# Mutating an antibody against a PqqD family protein

The target is a bacterial PqqD family protein, or possibly one domain of it. The binder is an antibody Fv with a heavy chain (HC) and a light chain (LC).

Target sequence: MGDVTGLDATYARDPDFVSRRIADEVIVLPIRKNLGDLESIYTLNEVGARIWELFDGRRSLREIRDILTSEYEVTAQAATGDLAMFVEHLTAIGALTAMER

Starting antibody: VH: EVQLVESGGGLVQPGGSLRLSCAASGFSVSNDAIHWVRQAPGKGLEWVAYIDLVNDRTSYADSVKGRFTISADTSKNTAYLQMNSLRAEDTAVYYCARTRIEKLDGFGSATTLGMDYWGQGTLVTVSS VL: DIQMTQSPSSLSASVGDRVTITCRASQSISDEVAWYQQKPGKAPKLLIYSTDTLYSGVPSRFSGSRSGTDFTLTISSLQPEDFATYYCQQWDIFKWTFGQGTKVEIK

The predicted pose of the binder on its target:
Amino acid sequence: MGDVTGLDATYARDPDFVSRRIADEVIVLPIRKNLGDLESIYTLNEVGARIWELFDGRRSLREIRDILTSEYEVTAQAATGDLAMFVEHLTAIGALTAMER
Amino acid sequence: EVQLVESGGGLVQPGGSLRLSCAASGFSVSNDAIHWVRQAPGKGLEWVAYIDLVNDRTSYADSVKGRFTISADTSKNTAYLQMNSLRAEDTAVYYCARTRIEKLDGFGSATTLGMDYWGQGTLVTVSS
Amino acid sequence: DIQMTQSPSSLSASVGDRVTITCRASQSISDEVAWYQQKPGKAPKLLIYSTDTLYSGVPSRFSGSRSGTDFTLTISSLQPEDFATYYCQQWDIFKWTFGQGTKVEIK
């Protein structure tokens, strides 16, 4: 389960990952892997690609949630849950890094 | 237990057609990708095609594009390779193989690119 | 298209030898390179994926590494059961390409 209470948290894309847009999707690739961290490539759909782009080290999860509710037909509660799971997956593989405040 | 079993190989004349089957067990073809890889007698491995029903994607080697079609039937848990306009250079043992896919709950998927399970192959001979 | 050039095409070695097989990519590629072992009359078996991740059940004498566009499979101490042909394989945007193979013969 992601950290729902962490809506003020800020995440940045890890510099050891690159992304390439192909049509409405984004493919996220490691430049290098750390032992035990990475076994896969990641194909993000349109929504996932948008969220990925918003991880800039400056926007909080709350700001990203608000952007998602303004751009998509989704409740704030559903967007929070989806965002928490997305962050959990990406931090587990090392593609996102939490920023200190 | 994950298994892949190929069938449908045989002798066919140049210009002919043949359909190969890859019956899967121990996983669903709707959840992982299936590849066809061939090996001509005494030669190396050549990737042929792949189907990924999670991402609704297929891809083909240039050597077969336009002649071969990969498909799957989830109700039978089976992938297929329809081979048309066969040529002598298509003579090979045809293997099916799996790569794993993990869904990312509405945002995409993660694919492990090693082919972890292989069938034992089915021989296709294209000869007059 | 990306080509993977394996060297050597064949080698002979004794039990206990350190064996190194190299695949060179024709251009810069990701770490998504796999290595397979194939014995005569059998389907290939996955040994290593993502350059250096050992597949489950594969003996620890097998290892993988990378330097630039050169990917290397190493067998630290060759065993009689390692007589086989070895293939590298790369991925580039949903196309897979195998090297030509390296036949390892045990003296």
């Amino acid at each position: 389960m992601g950290d729902v209470t962490g809506l003020d948290a800020t995440y940045a894309r890890d510099p050891d990952f690159v992304s390439r847009r192909i049509a409405d999707e984004v493919i996220v690739l490691p430049i290098r892997k750390n032992l035990g961290d990475l076994e896969s490539i990641y194909t993000l759909n349109e929504v996932g690609a948008r969220i990925w782009e918003l991880f800039d080290g400056r926007r909080s999860l709350r700001e990203i949630r608000d952007i998602l509710t303004s751009e998509y037909e989704v409740t704030a509660q559903a967007a929070t849950g989806d965002l928490a799971m997305f962050v959990e997956h990406l931090t587990a593989i090392g593609a996102l890094t939490a920023m200190e405040r | 237990e994950v298994q892949l079993v190929e069938s449908g190989g045989g002798l066919v004349q140049p210009g002919g057609s043949l359909r190969l089957s890859c019956a899967a067990s121990g996983f669903s073809v709707s959840n992982d990708a299936i590849h066809w890889v061939r090996q001509a007698p005494g030669k190396g491995l050549e990737w042929v095609a792949y189907i990924d029903l999670v991402n609704d994607r297929t891809s083909y080697a240039d050597s077969v594009k336009g002649r071969f079609t990969i498909s799957a039937d989830t109700s039978k848990n089976t992938a297929y390779l329809q081979m048309n306009s066969l040529r002598a250079e298509d003579t090979a043992v045809y293997y099916c193989a799996r790569t794993r896919i993990e869904k990312l709950d509405g945002f995409g998927s993660a694919t492990t690119l090693g082919m972890d399970y292989w069938g034992q192959g089915t021989l296709v001979t294209v000869s007059s | 298209d990306i080509q993977m050039t394996q060297s050597p095409s064949s080698l002979s070695a004794s039990v206990g030898d350190r064996v190194t097989i190299t695949c060179r990519a024709s251009q810069s590629i990701s770490d998504e390179v796999a290595w397979y072992q194939q014995k005569p009359g059998k389907a290939p078996k996955l040994l290593i994926y993502s350059t250096d991740t050992l597949y489950s059940g594969v003996p620890s004498r097998f290892s993988g590494s990378r330097s630039g566009t050169d990917f290397t499979l190493t067998i630290s101490s060759l065993q009689p059961e390692d007589f086989a042909t070895y293939y590298c394989q790369q991925w580039d945007i949903f196309k897979w390409t195998f090297g030509q193979g390296t036949k390892v013969e045990i003296k």

The site spans strands bearing Ile22, Ile27 and Ile41 through Leu44, helices bearing Val47, Ile51, Asp82, Phe86 and His89, and loops bearing Lys33, Glu39 and Asn45. Antibody residues are marked HC or LC, and unmarked residues belong to the target. Numbering runs sequentially along each chain.

All structures and effects on binding here come from a prediction model, so they are plausible estimates rather than measurements. Each mutant is compared with the parent sequence, meaning the best design so far.

## 1. HC F107Y

HC Phe107, in CDR-H3, rests against Val47, Gly48, Ile51, Asp82 and Phe86 and forms a backbone hydrogen bond with Asn45. What does adding a hydroxyl do?

Result: The mutation is predicted to strengthen binding and enters the parent sequence. Tyrosine keeps those contacts and hydrogen-bonds to Asp82, which probably explains the gain.

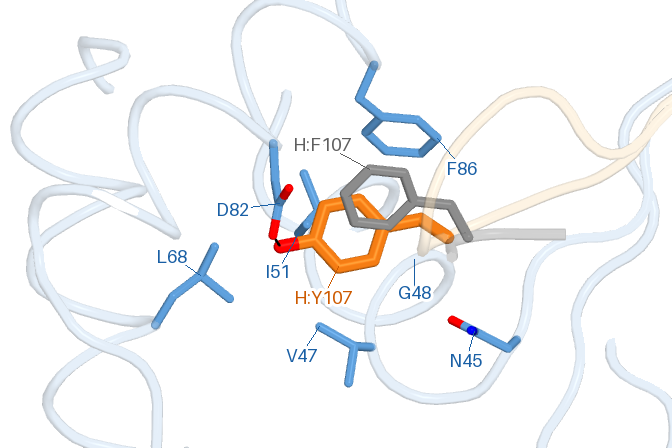
HC F107Y near Val47, Asp82 and Phe86, with the old side chain gray, the new one orange and target residues blue. Dashes in these pictures mark polar contacts in a single prediction; the description keeps to bonds found in a majority of the models.

## 2. LC D31S and T53V

LC Asp31, in CDR-L1, hydrogen-bonds to the Lys33 backbone, while LC Thr53, in CDR-L2, lies against Glu39. How do serine and valine compare?

Result: Together they are predicted to weaken binding, and the parent sequence stays. The model cannot place this mutant reliably, so its contacts offer no explanation, and either mutation could be responsible.

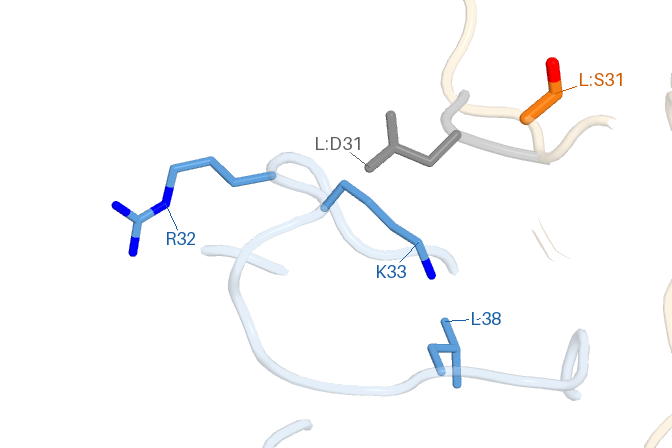
LC D31S beside Arg32, Lys33 and Leu38.

## 3. HC G108S

HC Gly108, in CDR-H3, only grazes Thr43 and Leu44. What happens when it acquires a small side chain?

Result: Serine is predicted to strengthen binding and is carried forward. Both it and HC Asp105 now contact Phe86, although HC Tyr107 loses its hydrogen bond to Asp82 and LC Thr53 loses contact with Glu39. Fuller coverage of Phe86 seems to outweigh these losses.

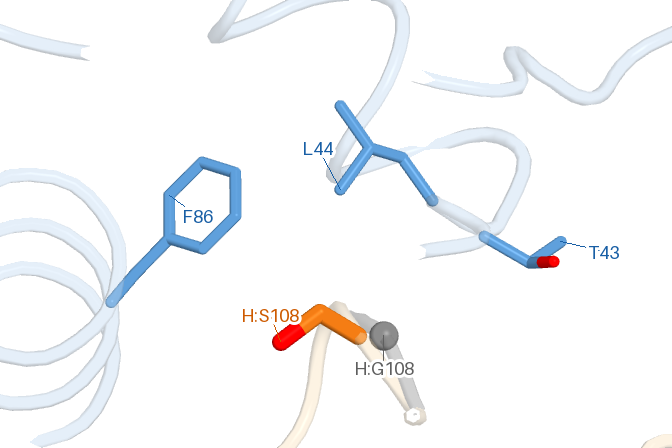
HC G108S with Thr43, Leu44 and Phe86.

## 4. LC I93D and F94W

In CDR-L3, LC Ile93 touches Ile22 and LC Phe94 touches Ile27. What follows from placing an acid beside a larger ring?

Result: This pair is predicted to strengthen binding greatly, and both join the parent sequence. LC Asp93 still meets Ile22, while LC Trp94 spreads across Ile22, Ile27, Ile41 and Thr43. Elsewhere, HC Ser109 gains a hydrogen bond to Thr43 and HC Thr111 settles against Ile41, while some contacts with Glu39 and Ser40 disappear. Broader burial of the hydrophobic strand surface is a plausible cause, but neither mutation is tested alone.

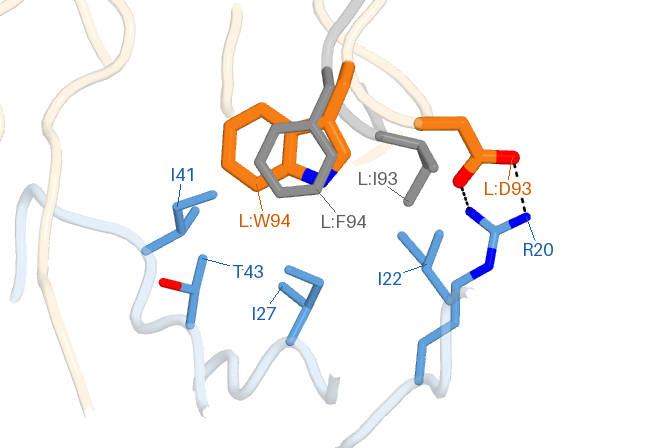
LC I93D and F94W among Arg20, Ile22, Ile27, Ile41 and Thr43.

## 5. HC Y107F and T111I

HC Tyr107 sits among the helices, and HC Thr111, also in CDR-H3, meets Ile41 through both packing and a backbone hydrogen bond. What if both positions lose their hydroxyls?

Result: Predicted binding is about unchanged, so the parent sequence stays. Phenylalanine keeps the ring contacts, and isoleucine keeps the backbone bond while also reaching Thr43. The tyrosine hydroxyl, no longer bonded to Asp82 in the parent sequence, may matter little by now, though the mutations could also offset each other.

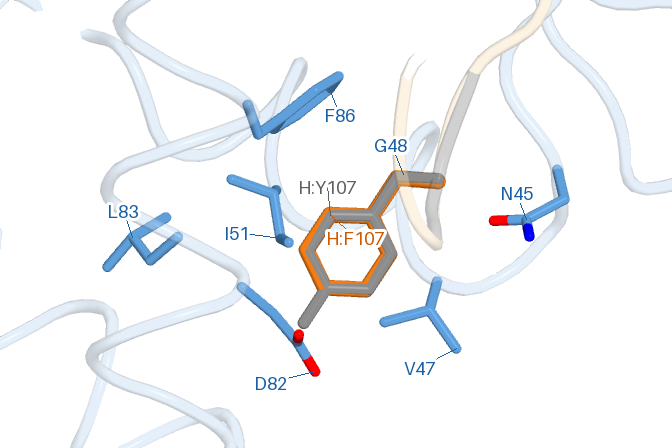
HC Y107F with Val47, Ile51, Asp82 and Phe86.

## 6. HC N55R and T111W

HC Asn55, in CDR-H2, brushes Glu25 and Thr43, while HC Thr111 lies along Ile41. How do larger side chains fare here?

Result: The mutant is predicted to weaken binding and is set aside. Arginine makes no salt bridge with Glu25. HC Trp111 adds hydrogen bonds to Ser40 and Thr43, but HC Ser109 loses its side-chain bond to Thr43. Tryptophan may crowd the strand, although the arginine could equally be at fault.

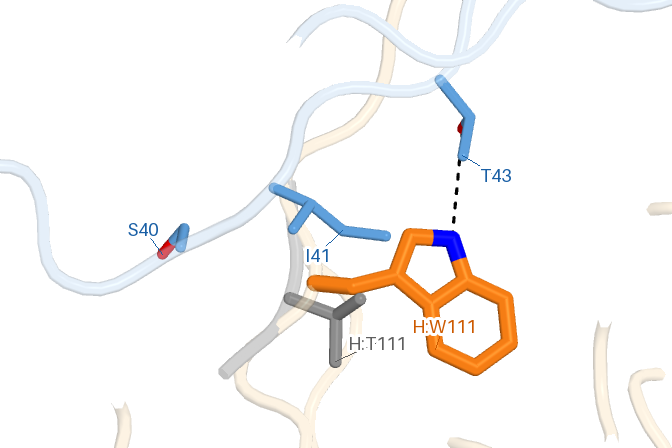
HC T111W beside Ser40, Ile41 and Thr43.

## 7. LC E32S

LC Glu32, in CDR-L1, leans on Ile41. What does shortening it to serine do?

Result: Binding is predicted to hold roughly steady, and the parent sequence keeps glutamate. Serine hardly reaches Ile41, suggesting that this contact is dispensable, perhaps because other antibody residues also cover that isoleucine.

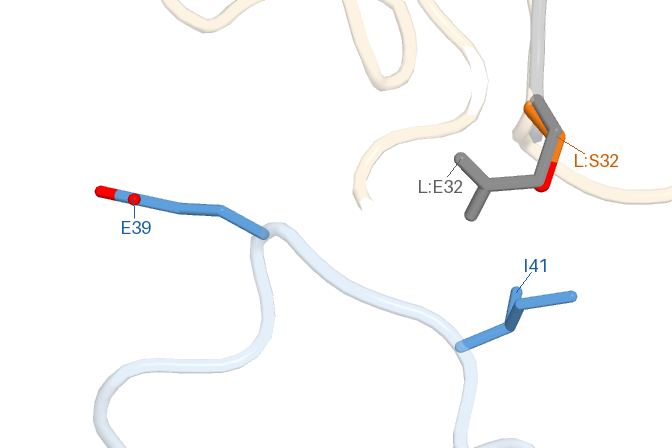
LC E32S near Glu39 and Ile41.

## 8. LC S50V

LC Ser50, in CDR-L2, hydrogen-bonds to Lys33 through both backbone and side chain. How does nonpolar valine compare?

Result: The model predicts essentially the same binding, and the mutation is not kept. Valine gives up the Lys33 bonds and only skims Leu38 and Glu39. Those bonds probably contribute little, as is common where water can compete for polar groups.

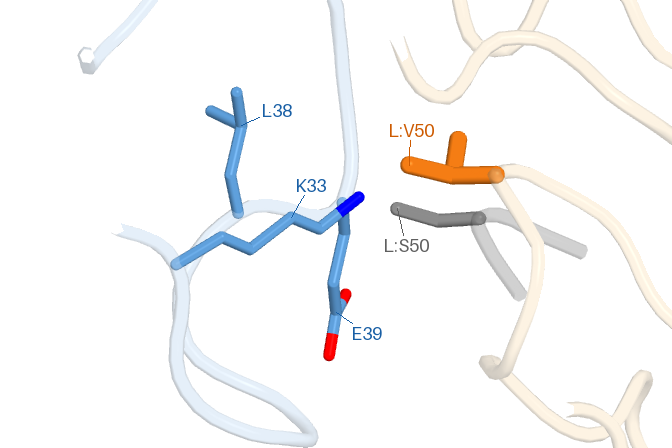
LC S50V with Lys33, Leu38 and Glu39.

## 9. HC T112I and LC D93W

HC Thr112, in CDR-H3, makes slight contact with Glu39 and Ser40, and LC Asp93 touches Ile22. What if both become hydrophobic?

Result: These mutations are predicted to weaken binding, so neither is retained. Isoleucine remains peripheral, while tryptophan reaches Arg20, Ile22 and Ile27. Losing a negative charge near Arg20 may cost more than the added packing returns, but the two mutations cannot be separated.

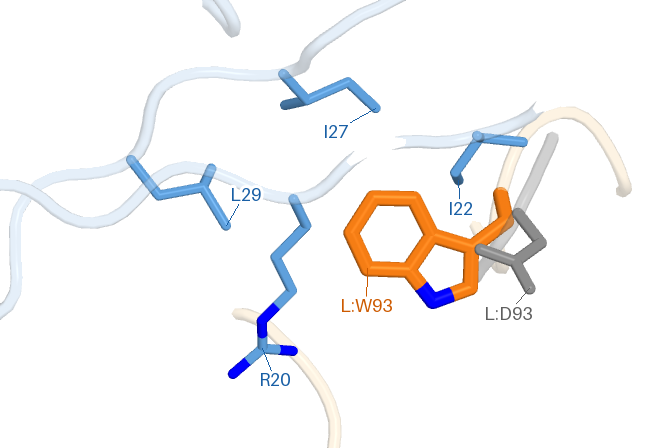
LC D93W among Arg20, Ile22, Ile27 and Leu29.

## 10. HC S109F

HC Ser109, in CDR-H3, hydrogen-bonds to Thr43 through its backbone and its hydroxyl. What does an aromatic ring do here?

Result: Phenylalanine is predicted to weaken binding sharply and is discarded. The backbone bond survives, but ring packing replaces the hydroxyl bond. Because mutant 5 loses that hydroxyl bond without a net penalty, bulk probably contributes to the drop.

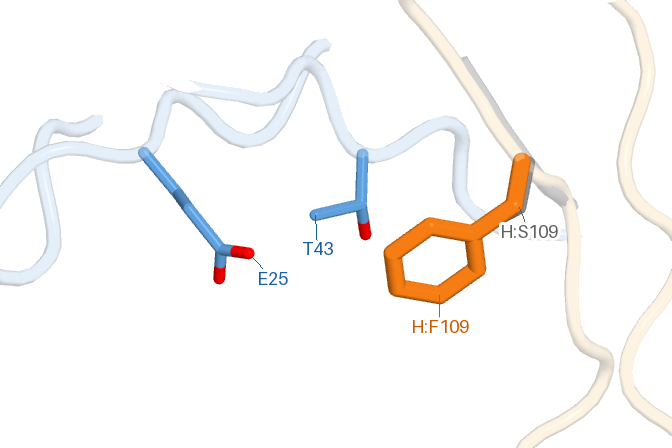
HC S109F beside Glu25 and Thr43.

## 11. HC Y107H

HC Tyr107 contacts Val47, Gly48, Ile51, Asp82 and Phe86, with its backbone bonded to Asn45. How does a smaller, more polar ring behave?

Result: The mutation is predicted to weaken binding greatly, leaving the parent sequence in place. The pose shifts. Histidine touches Val47 and hydrogen-bonds to Asp82 but loses the other contacts, and HC Asp105 and HC Ser108 leave Phe86. A bond to Asp82 apparently cannot replace a large hydrophobic ring.

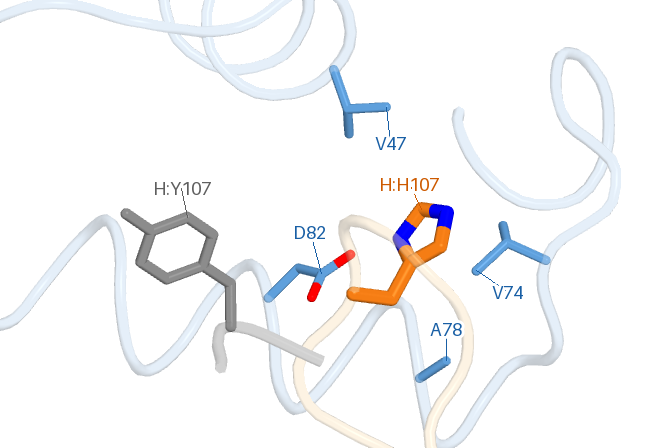
HC Y107H with Val47, Val74, Ala78 and Asp82, the old binder laid onto the new pose.

## 12. HC L113I

HC Leu113, in CDR-H3, sits against Ile41. What happens when its branch point moves?

Result: No clear change in binding is predicted, and leucine stays. Isoleucine also contacts Ile41, so either shape seems adequate. Nearby contacts with Lys33, Glu39 and Ser40 rearrange with no evident net effect.

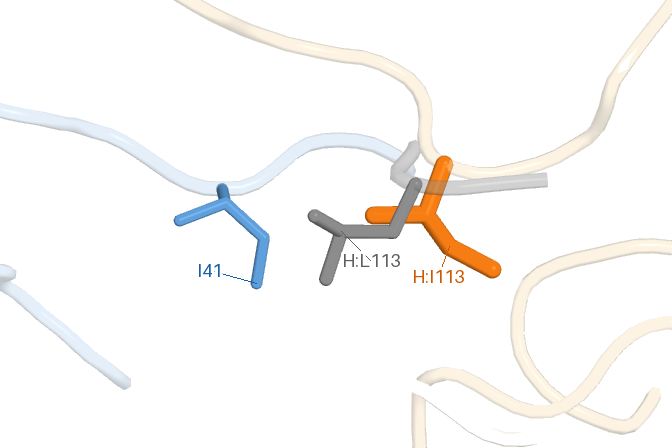
HC L113I against Ile41.

## 13. HC Y107I

The ring of HC Tyr107 reaches between the helices to Ile51 and Asp82. How does a branched aliphatic side chain compare?

Result: Isoleucine is predicted to weaken binding severely and is not adopted. It retains Asn45, Val47, Gly48 and Phe86 but falls short of Ile51 and Asp82. HC Asp105 and HC Ser108 again lose Phe86. Considered alongside histidine, this suggests that the pocket needs both the reach and the hydrophobic face of a six-membered ring.

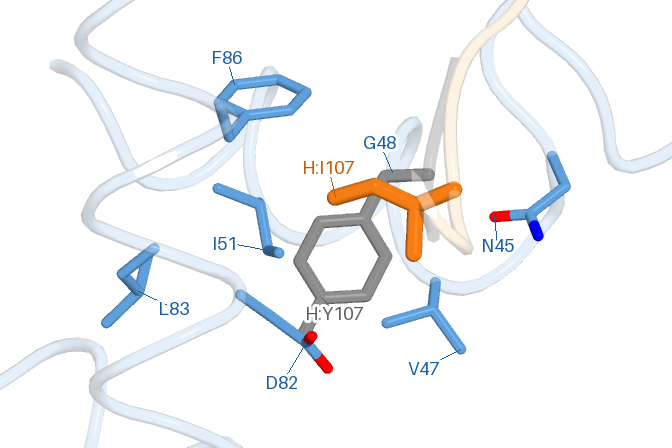
HC Y107I with Asn45, Val47, Ile51, Asp82 and Phe86.

## 14. HC D105H

HC Asp105, in CDR-H3, lies against Met85, Phe86 and His89 and hydrogen-bonds to His89. What does histidine do in its place?

Result: A large loss of binding is predicted, so the parent sequence keeps aspartate. Of those partners, histidine retains only Met85. The compact carboxylate probably complements His89 in a way that a bulkier, usually neutral ring cannot.

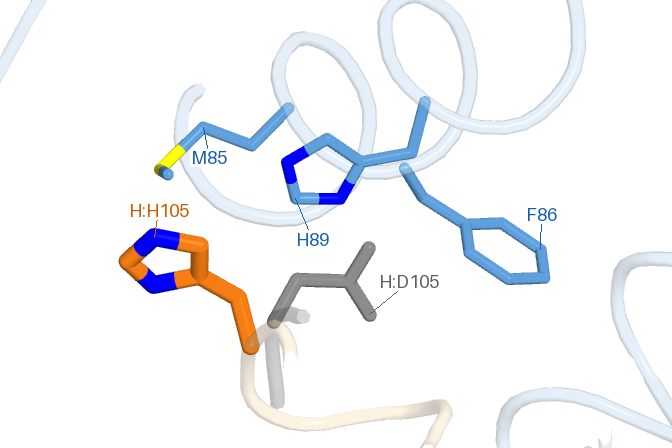
HC D105H near Met85, Phe86 and His89.

## 15. HC L104G

HC Leu104, in CDR-H3, contacts Tyr42 and His89. What happens without its side chain?

Result: Removing it is predicted to weaken binding substantially, and leucine is retained. Glycine loses Tyr42 and scarcely reaches Met85 or His89. The leucine likely fills the space between strand and helix, and glycine may also loosen the loop.

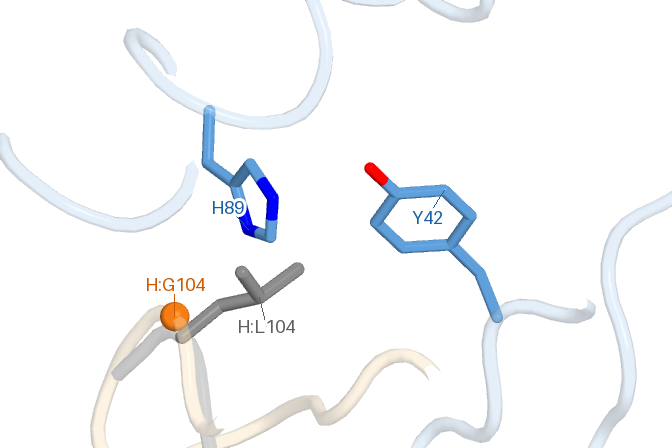
HC L104G with Tyr42 and His89.

## 16. HC S109G and LC D93E

HC Ser109 hydrogen-bonds to Thr43, and LC Asp93 rests on Ile22. What comes of trimming one and lengthening the other?

Result: The combination is predicted to weaken binding greatly and is dropped. Glutamate keeps Ile22 and gains a salt bridge with Arg20, while glycine keeps only the backbone bond to Thr43. Losing the serine side chain and adding flexibility could explain the drop, but glutamate may share responsibility.

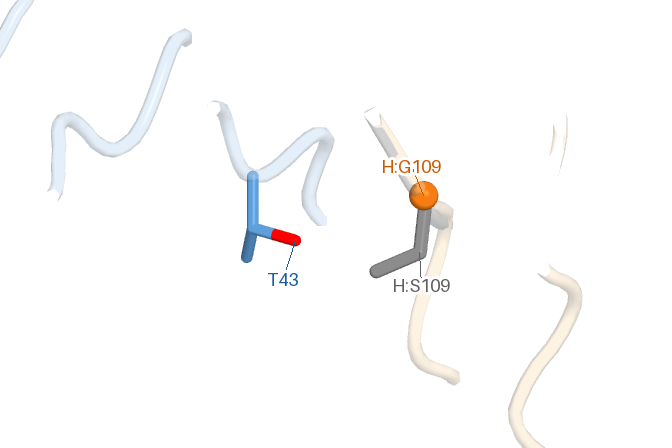
HC S109G beside Thr43.

## The resulting design

The best design is mutant 4, carrying HC F107Y and G108S with LC I93D and F94W. It is predicted to bind far more strongly than the starting antibody, and the model is confident in its interface.

Final antibody: VH: EVQLVESGGGLVQPGGSLRLSCAASGFSVSNDAIHWVRQAPGKGLEWVAYIDLVNDRTSYADSVKGRFTISADTSKNTAYLQMNSLRAEDTAVYYCARTRIEKLDGYSSATTLGMDYWGQGTLVTVSS VL: DIQMTQSPSSLSASVGDRVTITCRASQSISDEVAWYQQKPGKAPKLLIYSTDTLYSGVPSRFSGSRSGTDFTLTISSLQPEDFATYYCQQWDDWKWTFGQGTKVEIK

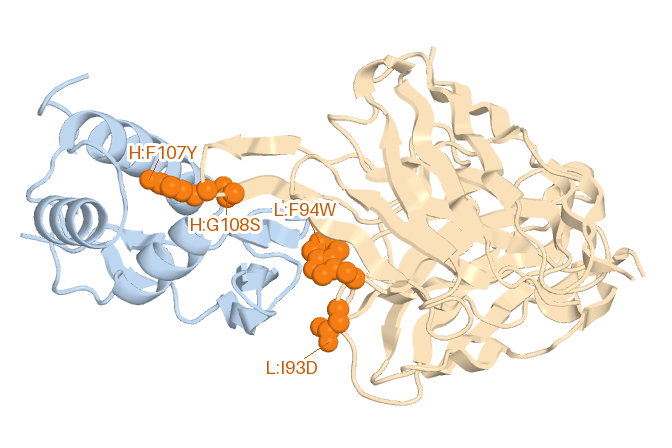
The whole final complex, with the target pale blue, the binder pale orange and side chains that differ from the start shown as orange spheres.

## What this target wants

The predictions favor a CDR-H3 that pairs its backbone with Ile41, Thr43 and Asn45 while placing tyrosine, or probably phenylalanine, at HC 107 between the helices. Around that anchor, they favor leucine at HC 104 against Tyr42 and His89, aspartate at HC 105 bonded to His89, and serines at HC 108 and HC 109 against Phe86 and Thr43.

On the strands, they favor LC Asp93 with LC Trp94 as a pair, the tryptophan covering the exposed isoleucines. The final model also has salt bridges from HC Arg57 to Glu25, LC Asp52 to Lys33 and LC Asp92 to Arg20, though none is tested. LC 32, LC 50 and HC 113 tolerate the substitutions tried.

The predictions argue against histidine or isoleucine at HC 107, histidine at HC 105, glycine at HC 104 and a bulky ring at HC 109. Glycine at HC 109 and tryptophan at HC 111 or LC 93 are also suspect, although each appears only alongside another mutation. An added hydrogen bond or salt bridge is not enough to improve predicted binding when the fit around it suffers.